# Side-chain swaps in a minibinder against methyltransferase G

A histidine on one of the target's helices meets both helices of the starting binder, amid a surface of greasy patches and positive charges. The target is ribosomal RNA small subunit methyltransferase G from an unclassified Helicobacter, possibly just one domain of it. Every structure and effect on binding described here is computed, and none is measured.

Target sequence: MKLLSYIKLLLEWNKTHNLSGNLSLDDLKKQVLASIYPRHKLAPFKTCVDIGSGAGLPAVPLAITFPKSKFYLVEPRLKRVSFLNYIKLKLGLDNVSIFQKRIEECEFKDIDLITSRAVGSLELILELSKDIASKDTNYLLYKSKDYEVKDLKASFAIKKCDFTYVYFNKSARRMDV

Starting binder, 72 residues: SKAARAYWKEQKADLREFLRDLREFLRDLEANAGSKKTREIIKEVKELMKETREILAEVKAADAADADDDDD

Predicted structure:
């Protein structure tokens, strides 16, 4: 129910703002599927920070399918935050909190899971999140379909749904030199 | 142990709830199937459901193994 309602709200948003060219309903359904595709492979977590949440992909579909986990959506742009707050209210997402900030301005501690889509390089994401992550923090990154995983001991790297999903623990990211 | 059984119970419940969400999504896709893109999405949802059932089976097997250890 809530996944389908989110798709409808996202379709209305895209039509009204024309931000990504006219994405069809099928394109948005595919984006929602892509957001939740790795869900069954994730270790349990209580808290998640999503860096650069945009219109809610991947974080809103994840939050809908993980109703017992807390999701902190970090997005600096006002129009996007306004839409995210509207979604939260409309869908009753009590497990979602939205922060109009850059991630480096946030004071989260000991976050279990960090998610990101379309935010810079792996190195940038790790730098931006260094103060909110602990040794037990896992990352789930939605990289381009052509992304090549190098010098990272990922728990998995899966090419599906036009993404490369990269899932790894902060402590396991050492590189052989 | 009792902690391990509580963990497996929680994981089983979690995966079953996810499968219900996927069935609902699939039902809507099938009710509105008319395009090649929608049929492709249906195939991917069915694959995700299959993978989720496989993980659920592994969780059930792990739970059963812990129950056998507790018979000591």
């Amino acid at each position: 129910m809530k996944l389908l309602s989110y798709i409808k709200l996202l379709l209305e948003w895209n039509k009204t703002h024309n931000l990504s060219g006219n994405l069809s309903l099928d394109d948005l359904k595919k984006q929602v599927l892509a957001s939740i595709y790795p869900r069954h492979k994730l270790a349990p977590f209580k808290t998640c920070v999503d860096i650069g949440s945009g219109a809610g992909l991947p974080a809103v579909p994840l939050a809908i399918t993980f109703p017992k986990s807390k999701f902190y959506l970090v997005e600096p742009r006002l129009k996007r935050v306004s839409f995210l707050n509207y979604i939260k209210l409309k869908l009753g997402l009590d497990n979602v909190s939205i922060f109009q900030k850059r991630i480096e301005e946030c004071e989260f501690k000991d976050i279990d899971l960090i998610t990101s889509r379309a935010v810079g390089s792996l190195e940038l994401i790790l730098e931006l999140s260094k103060d909110i992550a602990s040794k037990d923090t896992n990352y789930l990154l939605y990289k381009s379909k052509d992304y090549e995983v190098k010098d990272l001991k990922a728990s998995f790297a899966i090419k599906k749904c036009d993404f490369t999903y990269v899932y790894f623990n902060k402590s396991a990211r050492r590189m052989d030199v | 142990s009792k902690a391990a059984r509580a963990y497996w119970k929680e994981q089983k419940a979690d995966l079953r709830e996810f499968l219900r969400d996927l069935r609902e999504f699939l039902r809507d896709l099938e009710a509105n199937a008319g395009s090649k893109k929608t049929r492709e999405i249906i195939k991917e949802v069915k694959e995700l459901m299959k993978e989720t059932r496989e993980i659920l089976a592994e969780v059930k097997a792990a739970d059963a193994a812990d129950a056998d250890d507790d018979d000591d």

Each step makes swaps in the binder and compares the result with the parent sequence, the best design so far.

## Asp21 to His, Ile55 to Thr

Asp21, on the binder's first helix, grazes the target's Thr65, while Ile55, on the second, grazes its His40. What happens when they become His and Thr?

Predicted affinity is much higher, and this becomes the parent sequence. His21 hydrogen-bonds to the backbone of target Ile64 and rests against Ile64 and Thr65, whereas Thr55 stays marginal. A ring that can also donate a hydrogen bond probably suits this spot, though the swaps are not separated.

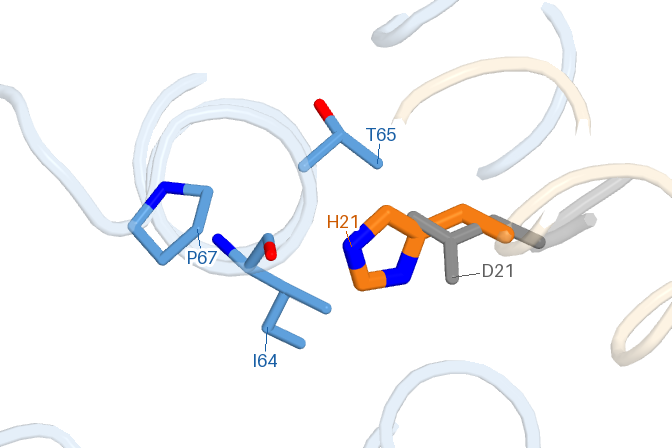
Asp21 to His near target Ile64, Thr65 and Pro67, with the old side chain gray, the new one orange and target residues blue. Here and below, any dashes link polar atoms that lie close in one sampled model; the text follows the consensus of the predictions, so the two can differ.

## Glu17 to Ile, Phe18 to Gly

Glu17 lies against target Pro67, and Phe18 spreads over Ile36, Arg39, His40 and Thr65. How does the binder fare with Ile and Gly there?

It outperforms the parent sequence in silico, so both swaps are kept. Ile17 offers Pro67 a nonpolar partner, while Gly18 only brushes Arg39. Binder Asp14 trades its salt bridge with Arg39 for a backbone hydrogen bond. Removing the ring may let the helix settle differently.

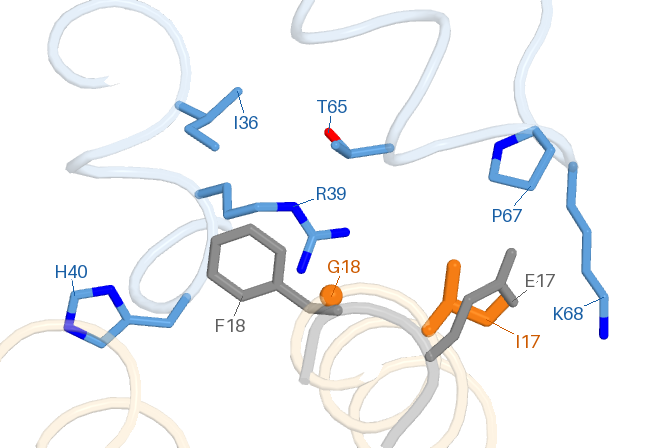
Phe18 to Gly and Glu17 to Ile, with target Ile36, Arg39, His40, Thr65 and Pro67.

## Leu22 to Ile, Ile41 to Glu, Glu47 to Lys

Leu22 skims target Ile36, Ile41 leans on Lys29 and Lys30, and Glu47 just reaches Lys160. What do Ile, Glu and Lys do in their places?

These swaps are expected to reduce affinity sharply and are dropped. Ile22 remains peripheral. Glu41 still meets both lysines but sits near target Asp26, and Lys47 sits near Lys160, so repulsion between like charges is a plausible cause.

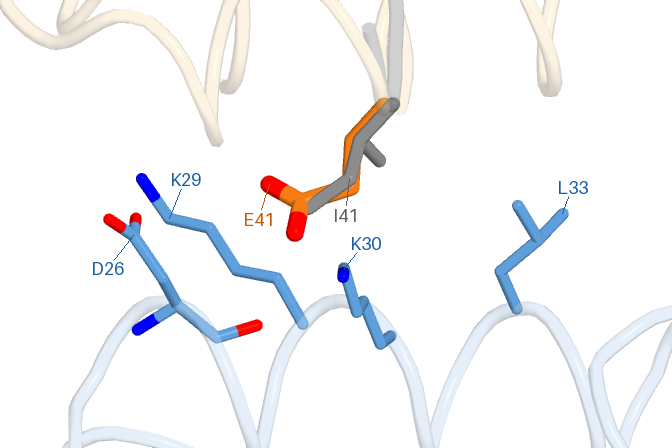
Ile41 to Glu among target Asp26, Lys29, Lys30 and Leu33.

## Ala13 to Lys, Gly18 to Phe, His21 to Asp

Ala13 has no steady partner, Gly18 brushes target Arg39, and His21 holds Ile64 and Thr65. What follows from Lys at 13, with Phe and Asp restored at 18 and 21?

Predicted affinity is lower, and the parent sequence stays. Phe18 recovers its broad contact, but Asp21 loses Ile64, and Lys13 approaches the like charge of target Lys68. Either could contribute.

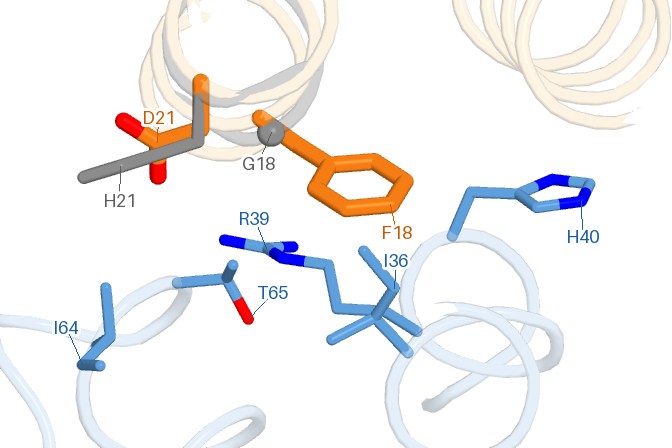
His21 to Asp and Gly18 to Phe, with target Ile36, Arg39, His40, Ile64 and Thr65.

## Phe25 to Thr, Asn32 to Asp

Phe25 covers the target's Leu3, Ile7 and Val32, and Asn32 lightly meets Lys29. How do Thr and Asp compare?

The variant underperforms in silico and is set aside. Thr25 only grazes Leu3, and Asp32 finds no lasting partner. A small polar residue probably leaves the hydrophobic patch uncovered.

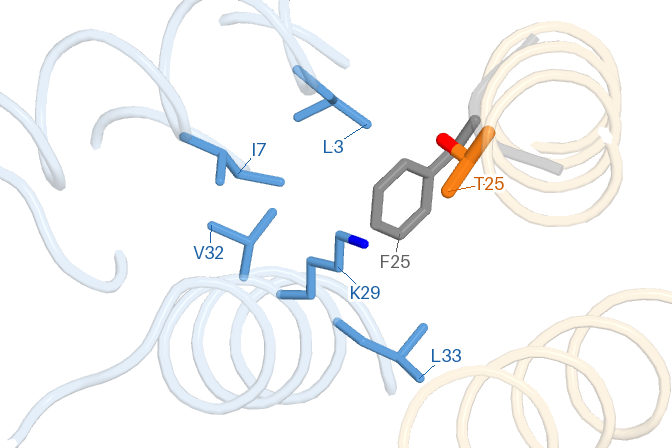
Phe25 to Thr beside target Leu3, Ile7 and Val32.

## Asp14 to Leu, His21 to Ser

Asp14 makes a backbone hydrogen bond with target Arg39 and touches Phe66, while His21 engages Ile64 and Thr65. What comes of Leu and Ser here?

Predicted affinity is far lower, so neither is kept. Leu14 retains its contacts and adds Pro44, but Ser21 holds only Thr65. The lost grip on Ile64 looks the likelier cause.

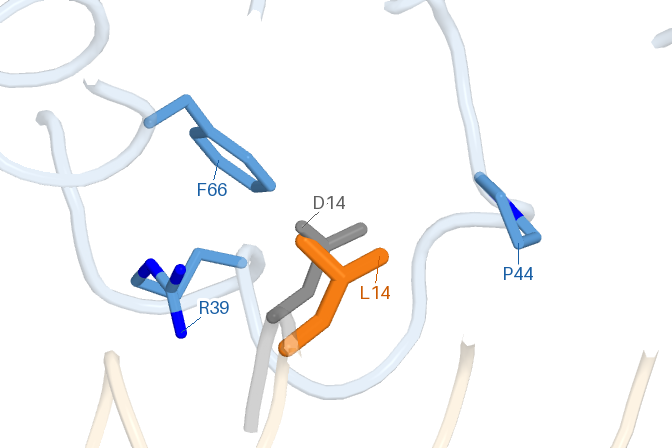
Asp14 to Leu near target Arg39, Pro44 and Phe66.

## Leu15 to Ala, Phe25 to Leu, Glu47 to Gln

Leu15 rests on target His40, Phe25 on the Leu3 patch, and Glu47 at the edge of Lys160. Where do Ala, Leu and Gln leave the design?

They are expected to reduce affinity and are discarded. Ala15 and Gln47 make no steady contact, Leu25 merely skims target Leu4, and binder His21 lets go of Ile64. Hydrophobic character alone may be insufficient at 25.

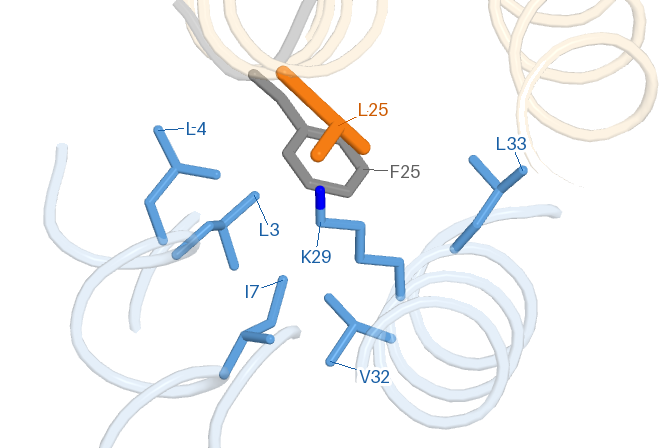
Phe25 to Leu, with target Leu3, Leu4, Ile7 and Val32.

## Leu48 to Asn, Thr52 to Val

On the second helix, Leu48 lies against target Tyr37 and Thr52 against His40. What is the effect of Asn at 48 and Val at 52?

The pair underperforms badly in silico and is dropped. Both keep their partners, and Asn48 even hydrogen-bonds to the Tyr37 backbone, though binder Glu44 loses target Leu33. Burying an amide where leucine sat may cost more than the bond returns.

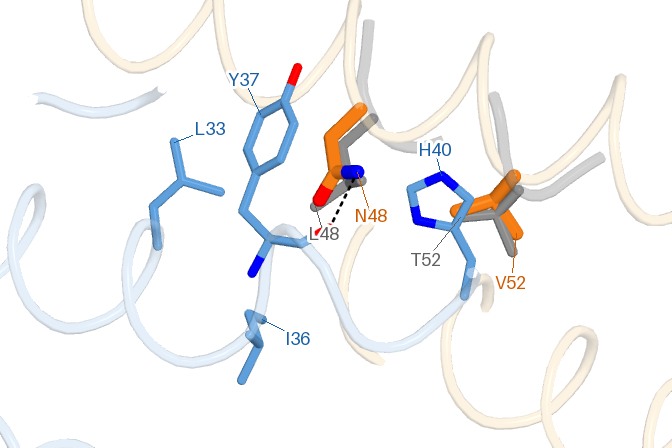
Leu48 to Asn and Thr52 to Val, facing target Leu33, Ile36, Tyr37 and His40.

## Ile17 to Phe, Leu29 to Arg

Ile17 contacts target Pro67, and binder Leu29 contacts target Lys29. What happens with Phe and Arg, respectively?

Predicted affinity is much lower, and the parent sequence stands. No reliable bound arrangement emerges, so contacts cannot explain the result. Crowding by Phe17, or repulsion between Arg29 and the lysine, is possible.

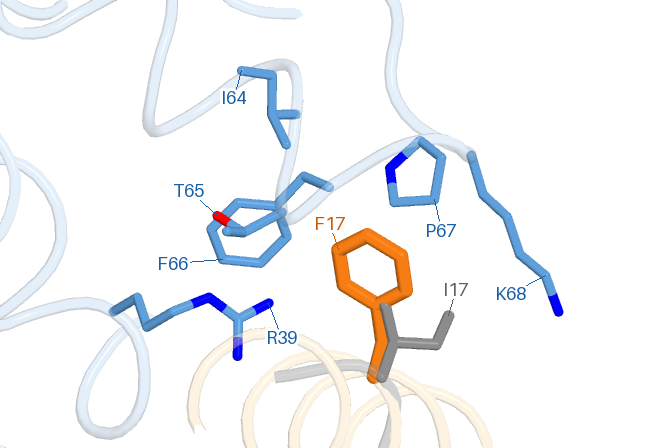
Ile17 to Phe, laid onto the parent sequence's pose, near target Thr65, Phe66, Pro67 and Lys68.

## His21 to Asp, Thr55 to Ile

His21 bonds to the target's Ile64 backbone, and Thr55 skirts His40. What if both return to the starting Asp and Ile?

The reversal is expected to reduce affinity greatly and is not kept. Asp21 touches only Thr65, while Ile55 is as marginal as Thr55. This points toward His21, whose hydrogen bond a charged aspartate cannot donate, although the swaps again come together.

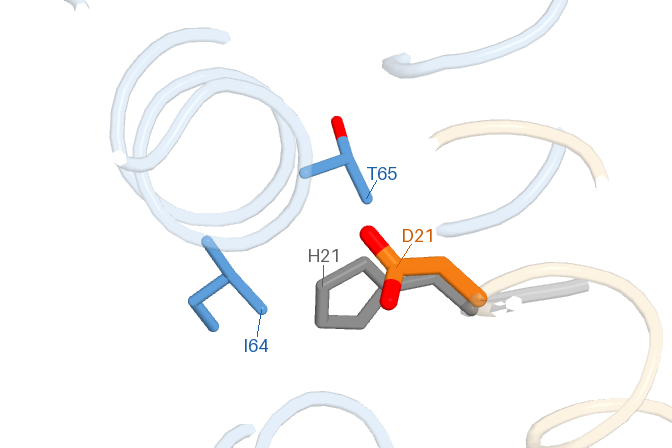
His21 to Asp beside target Ile64 and Thr65.

## Glu10 to Leu, Asp14 to Glu

Glu10 lies on target Pro44, and Asp14 meets Arg39 and Phe66. How do Leu at 10 and Glu at 14 perform?

Predicted affinity is about the same, and the parent sequence is retained. Leu10 still touches Pro44, and Glu14 adds a salt bridge with Arg39. Such a bridge may gain little if exposed to water.

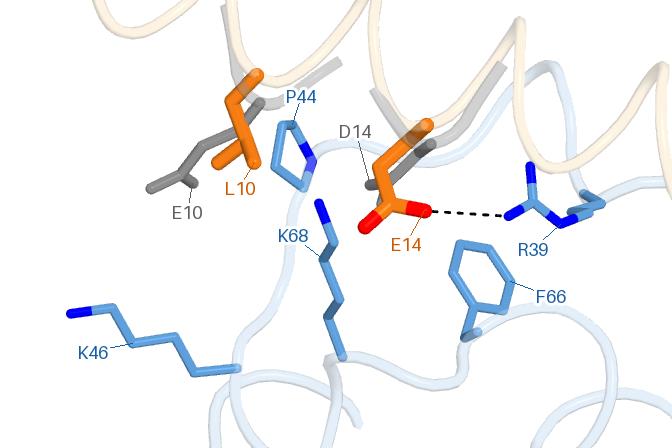
Asp14 to Glu and Glu10 to Leu, with target Arg39, Pro44, Phe66 and Lys68.

## Gly18 to Asp, His21 to Phe, Glu51 to Leu

Gly18 sits by target Arg39, His21 bonds to Ile64, and Glu51 hydrogen-bonds to Tyr37 and His40. What results from Asp, Phe and Leu at these positions?

The design underperforms severely in silico and is discarded. Its placement on the target is too uncertain to read contacts from. Neither Phe nor Leu has a side chain that can hydrogen-bond, which may matter.

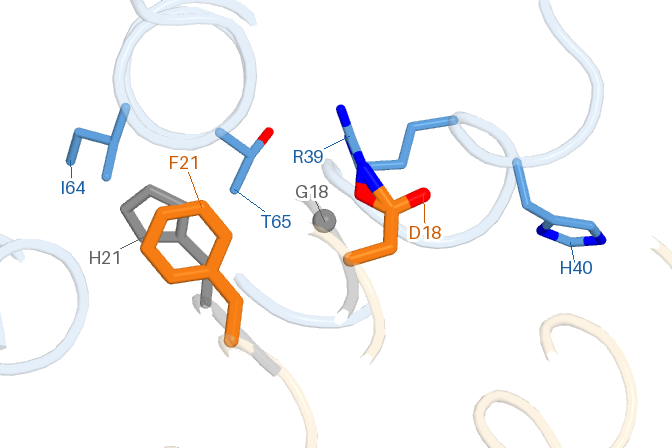
His21 to Phe and Gly18 to Asp near target Arg39, His40, Ile64 and Thr65.

## Gln11 to Arg, Glu24 to Gln, Asp68 to Ala

Gln11 touches target Pro44, Glu24 grazes Met1, and binder Asp68 has no steady partner. What do Arg, Gln and Ala bring?

They are expected to enhance affinity, and all enter the parent sequence. Arg11 keeps Pro44 and hydrogen-bonds to the backbone of target His40 and Leu42. Gln24 settles against Met1, while Ala68 stays clear. Arginine's reach toward backbone carbonyls plausibly helps, but its share is not isolated.

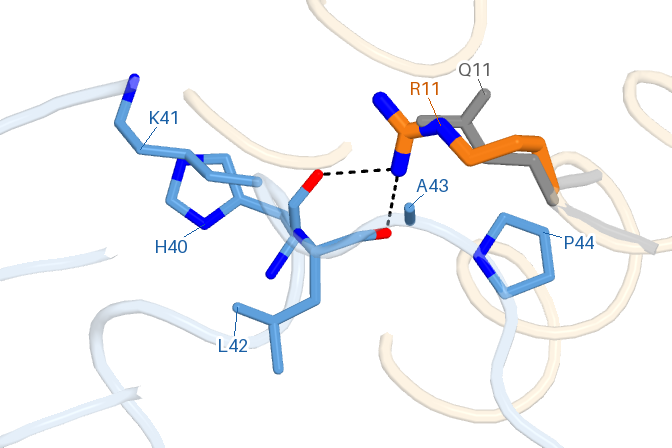
Gln11 to Arg along the target stretch from His40 to Pro44.

## Asp14 to Asn, Leu15 to Ile, Lys37 to Val

Asp14 meets target Arg39 and Phe66, Leu15 meets His40, and Lys37 meets Asp26. What changes with Asn, Ile and Val?

The variant roughly matches the parent sequence in silico and is not adopted. Asn14 and Val37 keep the same partners, while Ile15 makes lighter contact. Binder Thr55 takes over from Glu51 in bonding to His40, perhaps compensating. Charge seems dispensable at 14.

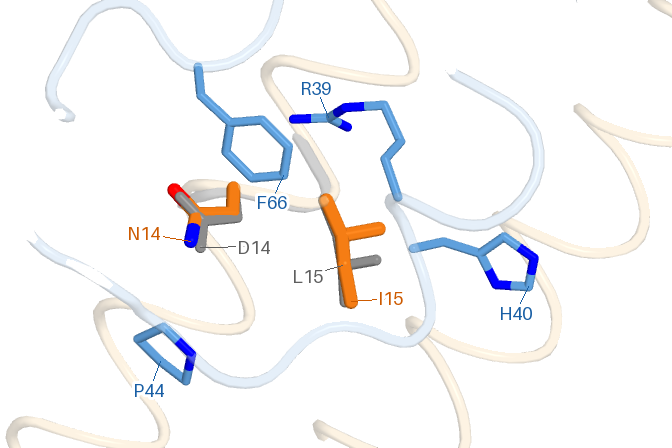
Asp14 to Asn and Leu15 to Ile, with target Arg39, His40, Pro44 and Phe66.

## Phe25 to Val, Leu48 to Ile

Phe25 spans target Leu3, Ile7 and Val32, and Leu48 adjoins Tyr37. How do Val and Ile serve here?

Predicted affinity is lower, so both are dropped. Ile48 keeps Tyr37, but Val25 reaches only Leu3, and binder His21 again loses Ile64. The Phe25 ring may both fill its patch and help position the helix.

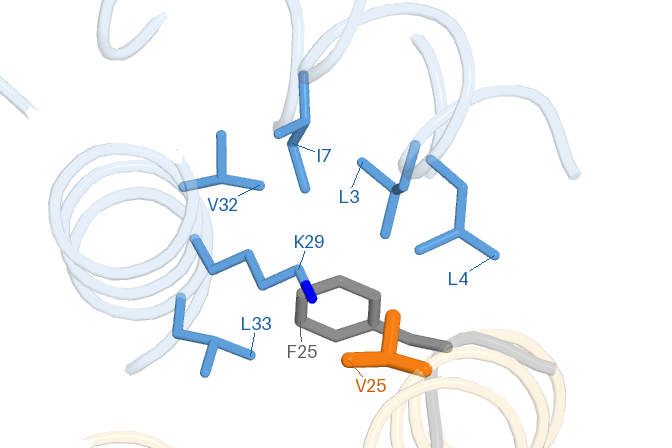
Phe25 to Val opposite target Leu3, Ile7 and Val32.

## Arg11 to Tyr, Leu22 to Ile

Arg11 bonds to the backbone of target His40 and Leu42 and touches Pro44, while Leu22 skims Ile36. What happens with Tyr and Ile?

Little change in affinity is expected, and the parent sequence remains. Tyr11 preserves the His40 bond and the Pro44 contact, suggesting that another long donor can serve. Ile22 stays peripheral, and its apparent tolerance casts further suspicion on the earlier Glu41 and Lys47.

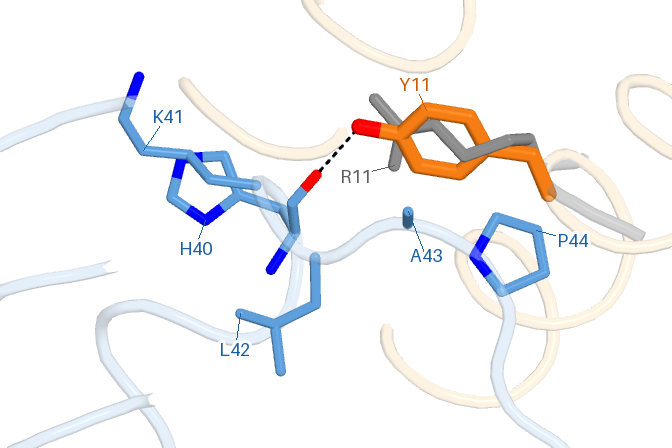
Arg11 to Tyr beside target His40, Leu42 and Pro44.

## Tyr7 to Phe, Gly18 to Trp

Binder Tyr7 touches target Pro44, and Gly18 brushes Arg39. What is the result of Phe at 7 and Trp at 18?

This pair underperforms in silico and is left out. Phe7 loses Pro44. Trp18 covers Ile36, Arg39, His40 and Thr65, but binder Asp14 gives up Phe66 and exchanges its backbone bond to Arg39 for a salt bridge. Bulk at 18 may shift neighboring contacts unfavorably.

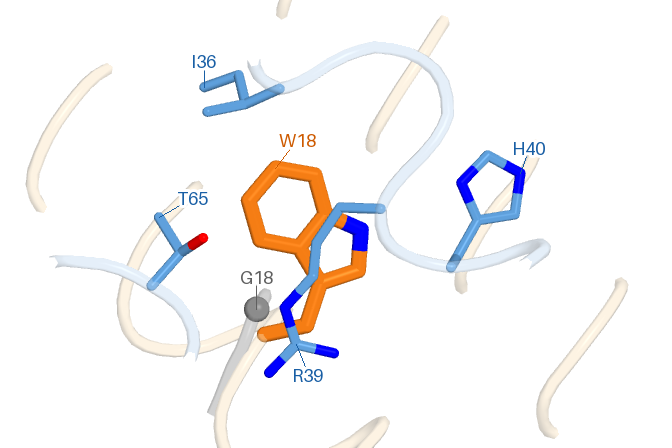
Gly18 to Trp among target Ile36, Arg39, His40 and Thr65.

## Leu22 to Glu, Phe25 to Asn

Leu22 borders target Ile36, and Phe25 covers Leu3, Ile7 and Val32. How do Glu and Asn fare?

Predicted affinity is far lower, and both are rejected. The model gives no dependable complex to inspect, but polar groups probably suit this greasy surface poorly.

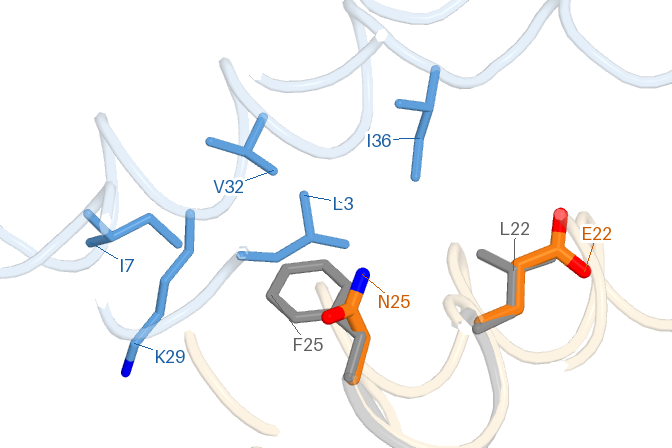
Phe25 to Asn and Leu22 to Glu, laid onto the parent sequence's pose, with target Leu3, Ile7, Val32 and Ile36.

## What this target wants from a binder

The best design carries Gln11 to Arg, Glu17 to Ile, Phe18 to Gly, Asp21 to His, Glu24 to Gln, Ile55 to Thr and Asp68 to Ala. Its interface is confidently modelled, and its predicted affinity is far higher than the starting binder's.

Final sequence: SKAARAYWKERKADLRIGLRHLRQFLRDLEANAGSKKTREIIKEVKELMKETRETLAEVKAADAADAADDDD

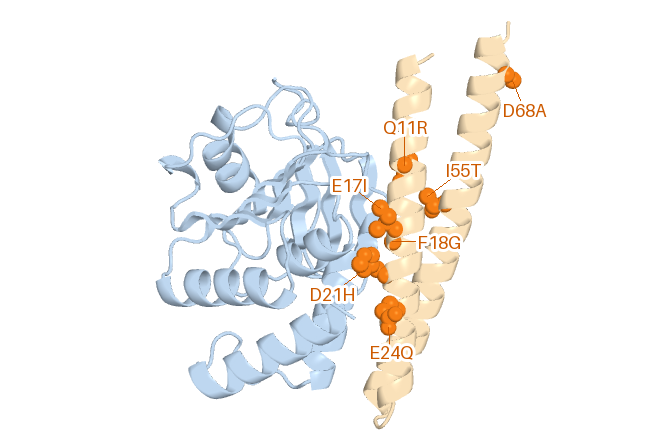
The whole final complex, with the target pale blue, the binder pale orange and side chains that differ from the start as orange spheres.

Swaps always come in groups, so each preference is an inference. On the binder's first helix, the predictions most consistently favor His21, bonding to the target's Ile64 backbone, and Phe25, covering Leu3, Ile7 and Val32. They also favor a long hydrogen-bond donor at 11, Ile at 17 against Pro67, and Gly at 18. Position 14 accepts Asp, Glu or Asn.

On the second helix, the predictions favor keeping nonpolar Ile41 against the target's Lys29 and Lys30, Leu48 against Tyr37, and polar Glu51 and Thr52 near His40.

They disfavor smaller or polar replacements for Phe25, the loss of His21, and like charges near the target's Asp26, Lys68 or Lys160. An added salt bridge or a bulkier side chain does not by itself promise higher predicted affinity.